Side-chain replacements in a nanobody against a GIY-YIG nuclease family protein

The target, a GIY-YIG nuclease family protein from unclassified Betaproteobacteria: MLRGIVTARSLMSITSASIPFTESLIANAPQAPGVFALWAGGGIVYYGRAMTIRIALDEQLRARMLSGERVSGCSWEVAADPEQRQRELMFGYLAAHQRMPLWNDPQRLPTC

The starting nanobody: EVQLVESGGGLVQAGGSLRLSCVASGITVEDAIIAWYRQPPGNERDWVATILEERIIYADSVKGRFTVSRDNAKNTLYLQMNSLEPEDTATYYCWDVINRIWGQGTLVTVSS

The predicted pose of the binder on its target:
Amino acid sequence: MLRGIVTARSLMSITSASIPFTESLIANAPQAPGVFALWAGGGIVYYGRAMTIRIALDEQLRARMLSGERVSGCSWEVAADPEQRQRELMFGYLAAHQRMPLWNDPQRLPTC
Amino acid sequence: EVQLVESGGGLVQAGGSLRLSCVASGITVEDAIIAWYRQPPGNERDWVATILEERIIYADSVKGRFTVSRDNAKNTLYLQMNSLEPEDTATYYCWDVINRIWGQGTLVTVSS
Repeated sequence: MLRGIVTARSLMSITSASIPFTESLIANAPQAPGVFALWAGGGIVYYGRAMTIRIALDEQLRARMLSGERVSGCSWEVAADPEQRQRELMFGYLAAHQRMPLWNDPQRLPTC
Repeated sequence: EVQLVESGGGLVQAGGSLRLSCVASGITVEDAIIAWYRQPPGNERDWVATILEERIIYADSVKGRFTVSRDNAKNTLYLQMNSLEPEDTATYYCWDVINRIWGQGTLVTVSS
């Protein structure tokens, strides 16, 4: 309970659970705007935003099959303002780990 | 179109201070999540600090010596660097976390 008032934001996270990152399971993802996380090695390696979460996860599945990068799971959160929610998630990750998630890391992103 | 332009770099003696600027266009810095990174000669870029709204986090290596501030009227982010050490020698970049846009960088050289 929030006795003594810890802010509600300290309790929010899309890191609470993941599902296997498979075509059959992501077919159930919301057709709604929001954010998503990709998981590998027991942790989050990517935060993304989407106008349609289902479409974005399909695109990510194809991209990772093409690159050969292993993704063990995914999670998502419906959000009316995906960009703002992505900013919050990225900031929280930076605060906890002092680095970007591996695939959000600017040194590992294509320049083009 | 988002652009970030760093300035204020130069040569400074150890123990000295320097203030870097990051002028943004195409975004409003007040609403953005902007990070400072630095790249020492021959090394990868290292995270320095990140600001989102009124929240600022620092890498442990600069905590207490560096301060981020923002001037919303000038759409500019600042990095005040105090107690500079030769190990702070690097090209300093600001980076728009969400749009994944780098500035061109400004070189800081700290001599002993």

The site is largely helical. Target Met90, Phe91, Leu94 and Ala95 form a nonpolar patch, with charged Glu83, Arg87 and Glu88 toward one end and the Gln98 loop at the other. Nanobody Tyr37, Trp95 and Trp102 gather around target Pro106.

All structures and binding effects here come from computation, and none has been measured. Numbering is sequential along each chain, with no antibody scheme. Replacements are always in the nanobody, and each design is built from and compared with the running best.

Q: In CDR3, Val97 rests against target Met90 and Met100. What does p.Val97Thr do?

A: Computed binding goes down. No reliable pose emerges, so it is only an inference that a hydroxyl suits these nonpolar neighbours poorly.

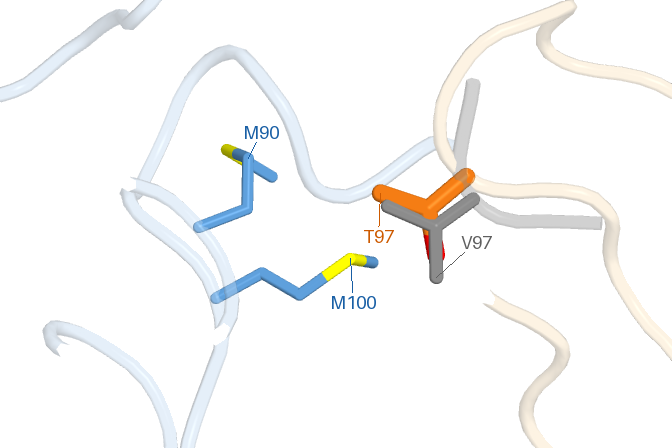
Replacement p.Val97Thr beside target Met90 and Met100, with the old side chain gray, the new one orange and target residues blue. Each close-up shows one of several predicted models, with close polar atoms joined by dashes; the text counts only contacts that most of the models share.

Q: Ile33 in CDR1 contacts target Arg87, Met90 and Phe91, while Ala59 in CDR2 grazes target Gln98. How does p.Ile33Met/p.Ala59Leu fare?

A: The modelled interaction gets stronger, and this becomes the running best. Both positions keep their partners, and nanobody Tyr58 gains a backbone hydrogen bond to target Gln98. Flexible methionine may fit better, but neither replacement can be credited alone.

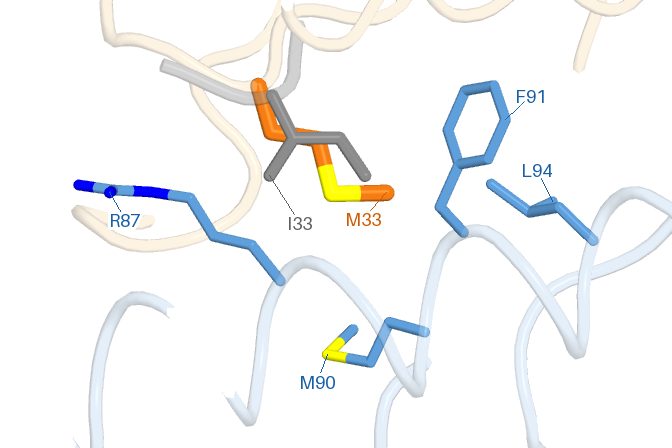
Replacement p.Ile33Met with target Arg87, Met90, Phe91 and Leu94.

Q: Arg55 in CDR2 forms a salt bridge with target Glu88 and leans on Phe91. What about p.Arg55Phe?

A: It is predicted to impair binding. Phenylalanine meets target Arg3 and Phe91, but the salt bridge disappears, and nanobody Val97 loses target Met100. The ring probably cannot make up for the charge pair.

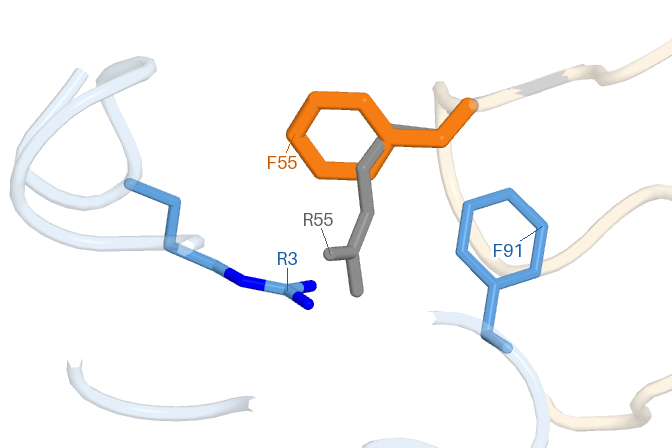
Replacement p.Arg55Phe with target Arg3 and Phe91, the old binder laid onto the new pose.

Q: Ile57 in CDR2 lies across target Phe91, Leu94 and Ala95. What follows from p.Ile57Val?

A: Computed binding goes up, and Val57 joins the running best. It touches the same three residues, so the contacts offer no explanation. Perhaps one carbon fewer sits more comfortably against the helix.

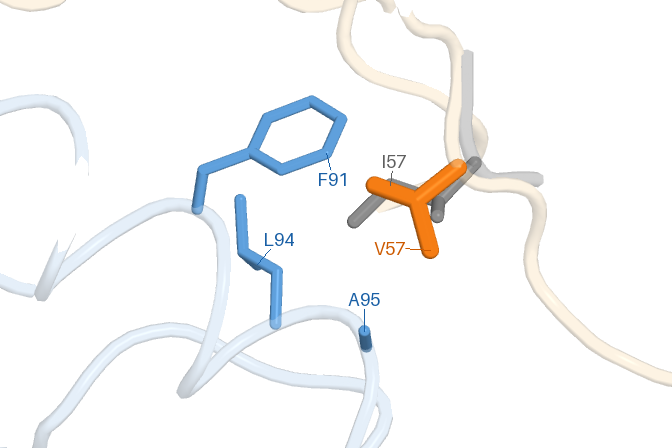
Replacement p.Ile57Val with target Phe91, Leu94 and Ala95.

Q: Met33 touches target Arg87, Met90 and Phe91, and Leu59 brushes target Gln98. With Val57 present, what does the reversal p.Met33Ile/p.Leu59Ala do?

A: It is expected to reduce affinity. Their partners stay the same, but nanobody Asp60 stops resting on target Gln98. This again favors the methionine and leucine pair without separating their contributions.

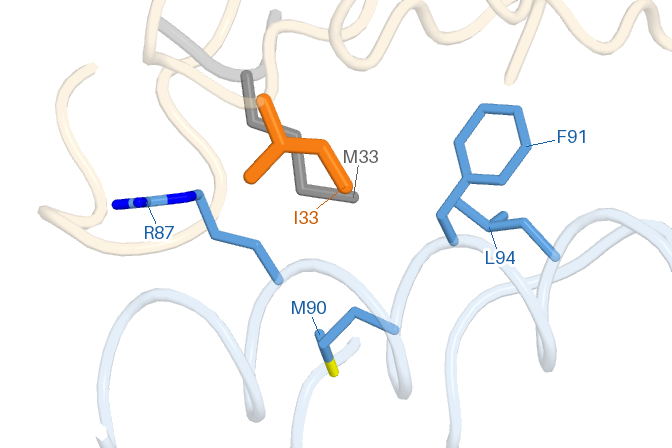
Replacement p.Met33Ile with target Arg87, Met90, Phe91 and Leu94.

Q: Thr50 in CDR2 sits against target Phe91 and Leu94, and Leu59 just reaches target Gln98. What happens with p.Thr50Glu/p.Leu59Ser?

A: Computed binding drops sharply, with no dependable pose. Pressing a carboxylate into a nonpolar patch is a plausible cause, although the serine may contribute.

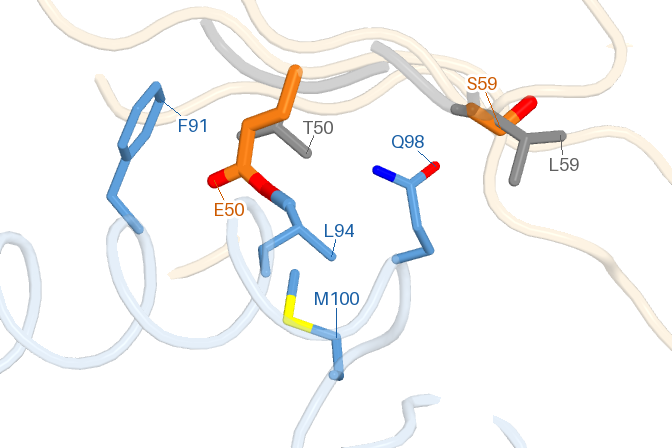
Replacements p.Thr50Glu/p.Leu59Ser with target Phe91, Leu94, Gln98 and Met100.

Q: Where Met33 meets target Arg87, Met90 and Phe91, how does p.Met33Trp do?

A: The modelled interaction gets much weaker. Tryptophan keeps those partners, but nanobody Glu53 loses its hydrogen bond to target Gln84. The bulky, rigid ring may push neighbouring parts of the interface out of position.

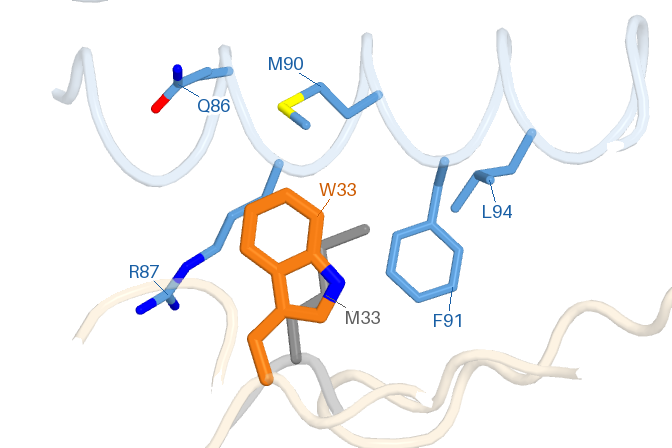
Replacement p.Met33Trp with target Gln86, Arg87, Met90, Phe91 and Leu94.

Q: Ile56 in CDR2 makes glancing contact with target Phe91. What comes of p.Ile56Val?

A: Computed binding is about the same, and Ile56 stays. Valine also only skims the ring, so the missing carbon probably contributes little.

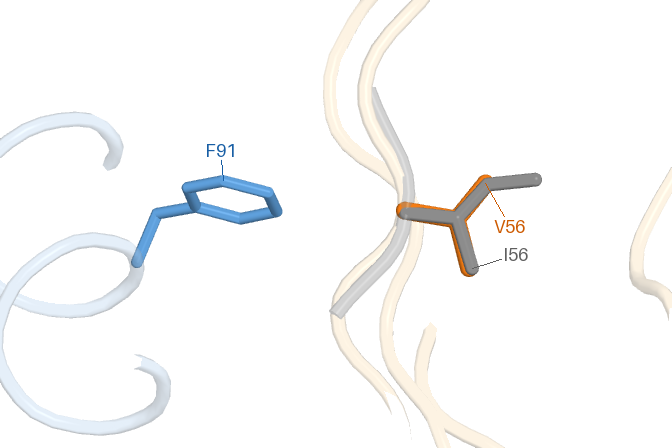
Replacement p.Ile56Val with target Phe91.

Q: Leu52 in CDR2 nestles among target Arg87, Glu88 and Phe91. What does its isomer do in p.Leu52Ile?

A: It is expected to hurt. Isoleucine misses target Glu88, and nanobody Thr50 loses target Phe91. Since size is unchanged, branching nearer the backbone seems to fit less well.

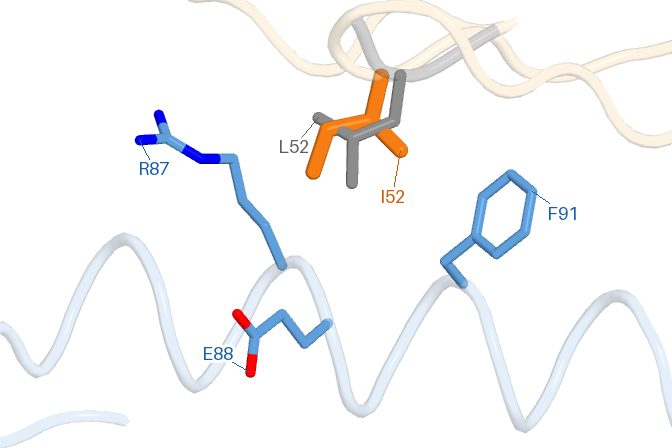
Replacement p.Leu52Ile with target Arg87, Glu88 and Phe91.

Q: Arg55 pairs with target Glu88 and touches Phe91. What is the effect of p.Arg55Ile?

A: Computed binding goes far down. Isoleucine retains Phe91 but forms no salt bridge, and nanobody Val57 loses target Leu94. Both nonpolar replacements suggest that arginine's charge and reach matter here.

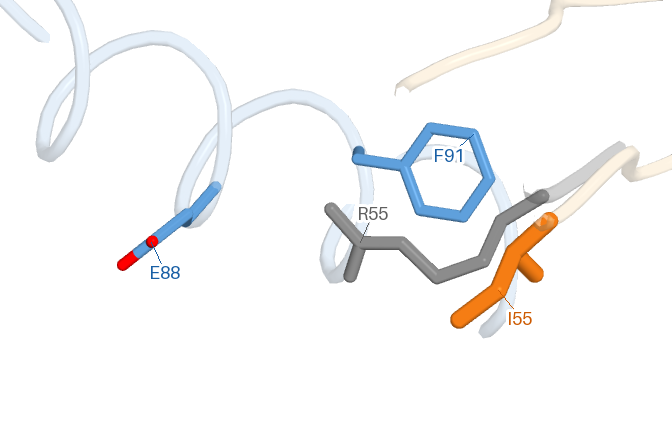
Replacement p.Arg55Ile with target Glu88 and Phe91.

Q: Asp31 in CDR1 now lightly touches target Arg87, while Leu52 contacts target Arg87, Glu88 and Phe91. What about p.Asp31Val/p.Leu52Phe?

A: The pair is predicted to impair binding greatly. Val31 still grazes Arg87 and Phe52 adds target Gln84, but nanobody Asp60 no longer rests on target Gln98. Crowding by the ring, or removing a negative charge near Arg87, could be responsible.

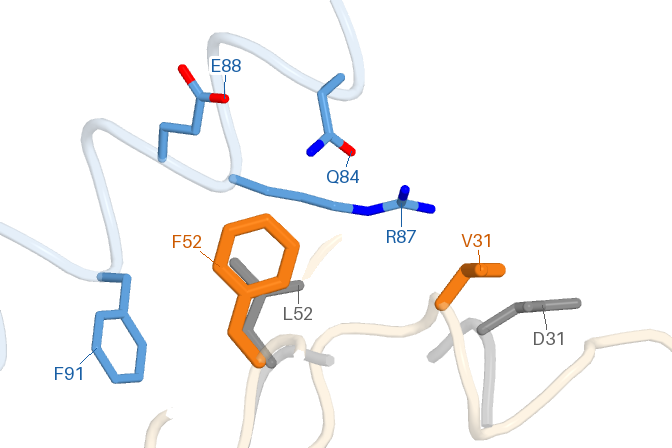
Replacements p.Asp31Val/p.Leu52Phe with target Gln84, Arg87, Glu88 and Phe91.

Q: Ile98 in CDR3 lies against target Glu83 and Arg87. How does p.Ile98Phe fare?

A: The modelled interaction hardly changes, and the running best stands. The ring keeps Glu83 and trades Arg87 for target Arg49, apparently an even exchange.

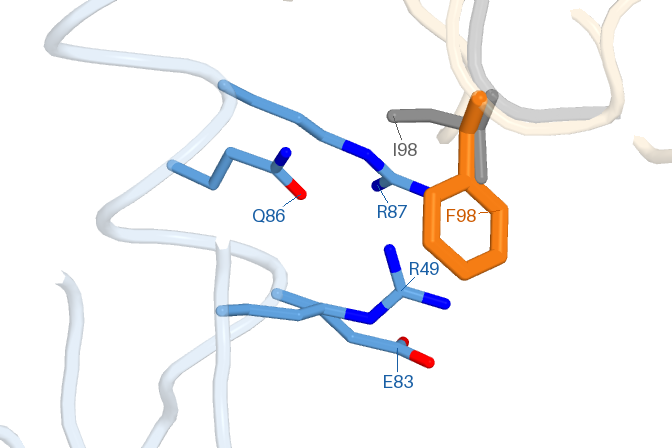
Replacement p.Ile98Phe with target Arg49, Glu83, Gln86 and Arg87.

Q: Leu52 spans target Arg87, Glu88 and Phe91. What happens with p.Leu52Thr?

A: Computed binding falls. Threonine reaches only Phe91, and nanobody Thr50 loses its own contact with that ring. The shorter, more polar side chain likely leaves the space underfilled.

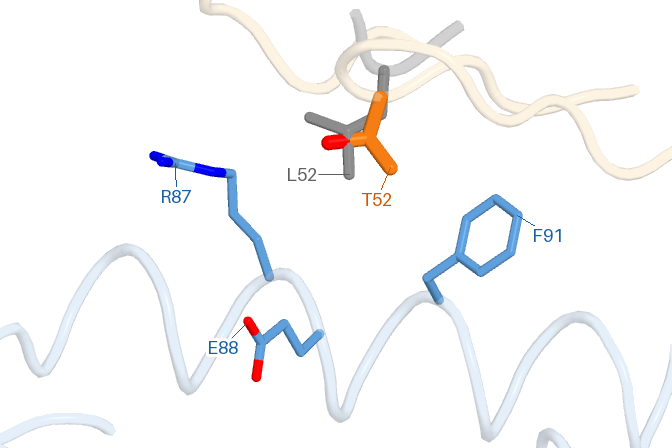
Replacement p.Leu52Thr with target Arg87, Glu88 and Phe91.

Q: Ile56 skims target Phe91. What does a longer side chain do in p.Ile56Met?

A: Predicted affinity stays about level, and the replacement is not kept. Methionine's contact with Phe91 is equally faint, suggesting a tolerant position at the rim.

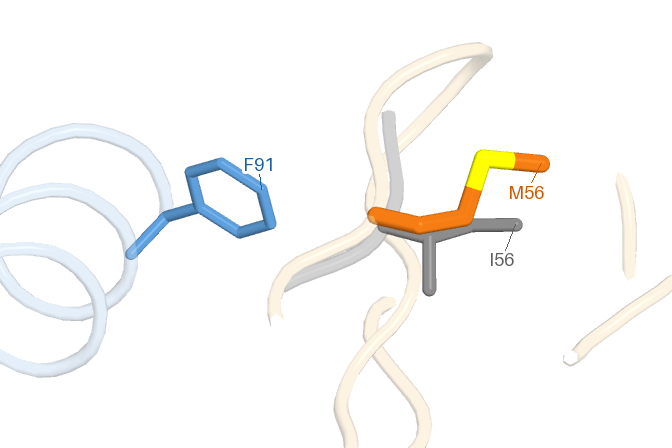
Replacement p.Ile56Met with target Phe91.

Q: With Leu52 on target Arg87, Glu88 and Phe91, and Leu59 brushing target Gln98, what follows from p.Leu52Phe/p.Leu59Ala?

A: The modelled interaction gets weaker. Phe52 adds target Gln84, while Ala59 has no stable partner. Nanobody Val57 loses target Leu94, and nanobody Asp60 loses both packing and a backbone hydrogen bond with target Gln98. Either replacement might shift how the nanobody sits.

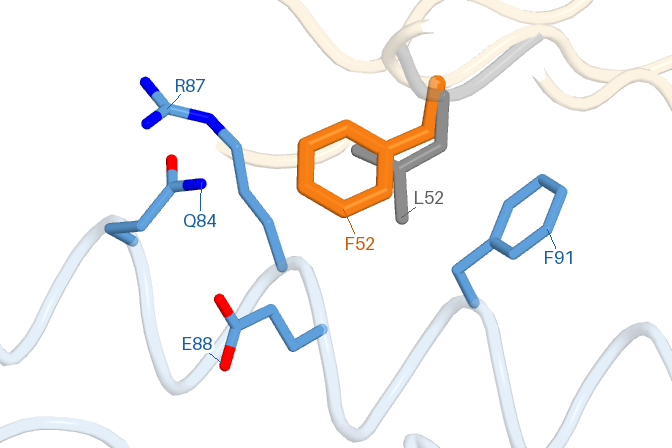
Replacement p.Leu52Phe with target Gln84, Arg87, Glu88 and Phe91, the old binder laid onto the new pose.

Q: What does p.Leu52Pro do at this same spot, against target Arg87, Glu88 and Phe91?

A: It is expected to reduce affinity severely, and the pose is too uncertain to read. Proline restricts the backbone and lacks an amide hydrogen, so it may distort CDR2.

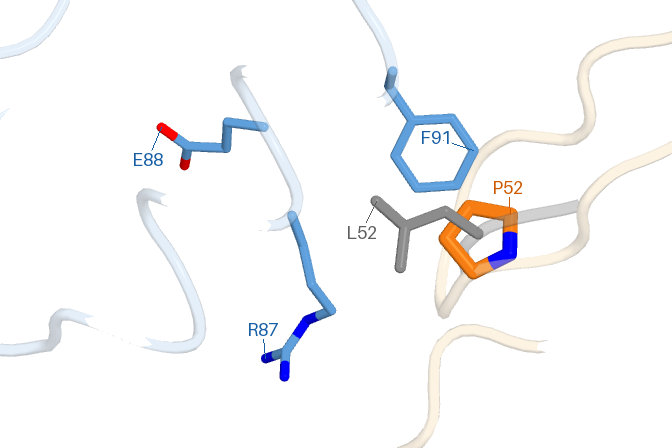
Replacement p.Leu52Pro with target Arg87, Glu88 and Phe91.

Q: Leu59 grazes target Gln98, and Val97 contacts target Met90 and Met100. How does p.Leu59Ile/p.Val97Ala do?

A: Computed binding goes down. Ile59 still grazes Gln98, Ala97 keeps only a faint touch on Met90, and nanobody Asp60 loses its packing against target Gln98. Reduced nonpolar contact is a possible reason, but neither replacement is isolated.

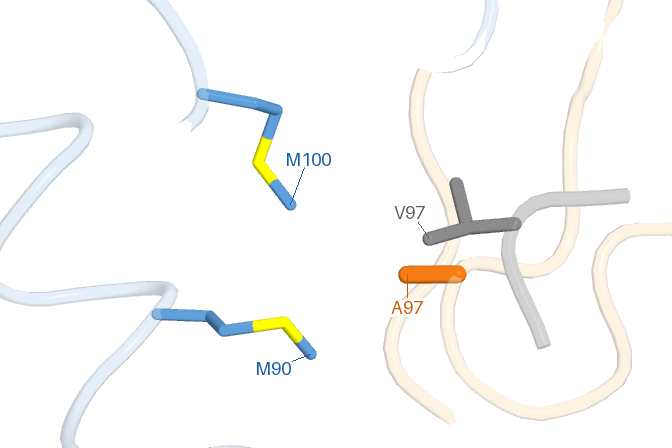
Replacement p.Val97Ala with target Met90 and Met100.

Q: Ile98 rests on target Glu83 and Arg87. What comes of p.Ile98Met?

A: It is expected to enhance affinity, and this design becomes the running best. Methionine keeps both partners and adds target Met90, although nanobody Val97 loses target Met100. An unbranched chain probably reaches the nonpolar patch without having to leave Arg87.

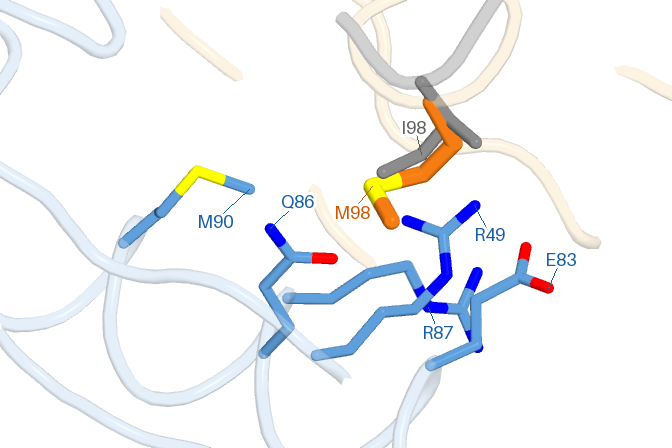
Replacement p.Ile98Met with target Arg49, Glu83, Gln86, Arg87 and Met90.

Q: Leu52 touches target Glu88 as well as Arg87 and Phe91. What does a positive charge do in p.Leu52Arg?

A: The modelled interaction gets far weaker. Arginine keeps all three partners and forms a salt bridge with Glu88. Nanobody Met98 gains target Gln86, while nanobody Val57 loses target Leu94. Partly burying a positive charge beside Arg87 may cost more than the bridge returns.

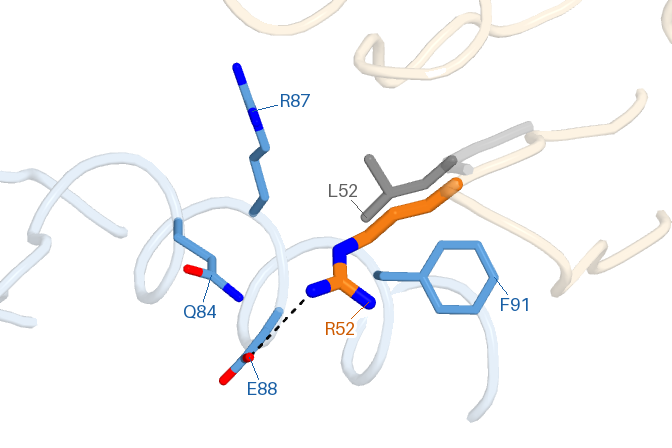
Replacement p.Leu52Arg with target Gln84, Arg87, Glu88 and Phe91.

The best design overall carries p.Ile33Met/p.Ile57Val/p.Ala59Leu/p.Ile98Met. Its computed binding is far stronger than the starting nanobody's, and its interface is predicted with confidence.

Its sequence: EVQLVESGGGLVQAGGSLRLSCVASGITVEDAMIAWYRQPPGNERDWVATILEERIVYLDSVKGRFTVSRDNAKNTLYLQMNSLEPEDTATYYCWDVMNRIWGQGTLVTVSS

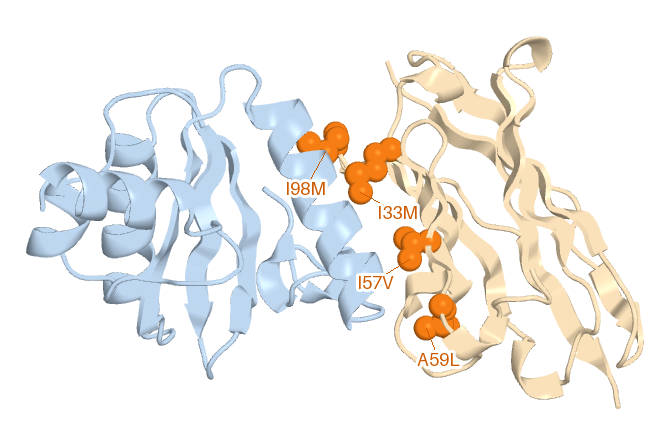
The whole final complex, with the target pale blue, the binder pale orange and side chains that differ from the start as orange spheres.

The predictions favor closely fitted, mostly nonpolar side chains along the target helix from Glu83 to Ala95. On the nanobody, that means methionine at 33 (tested together with leucine at 59), leucine at 52, compact valine at 57 and flexible methionine at 98. They also favor keeping Thr50, Val97 and Arg55, although Arg55's salt bridge is not seen in the final model. Position 56 tolerates both nonpolar alternatives tried.

Around this core, nanobody Tyr37, Trp95 and Trp102 cover target Pro106. Polar links join nanobody Asp31, Glu44, Glu53 and Asp60 to target Arg87, Arg108, Gln84 and Gln98 respectively, though none of these positions is tested alone.

The predictions disfavor tryptophan at nanobody position 33, nonpolar replacements at 55, threonine at 97, probably a charge at 50, and every alternative tried at 52. An added contact, even a salt bridge, is not expected to help if the side chain unsettles the packing around it.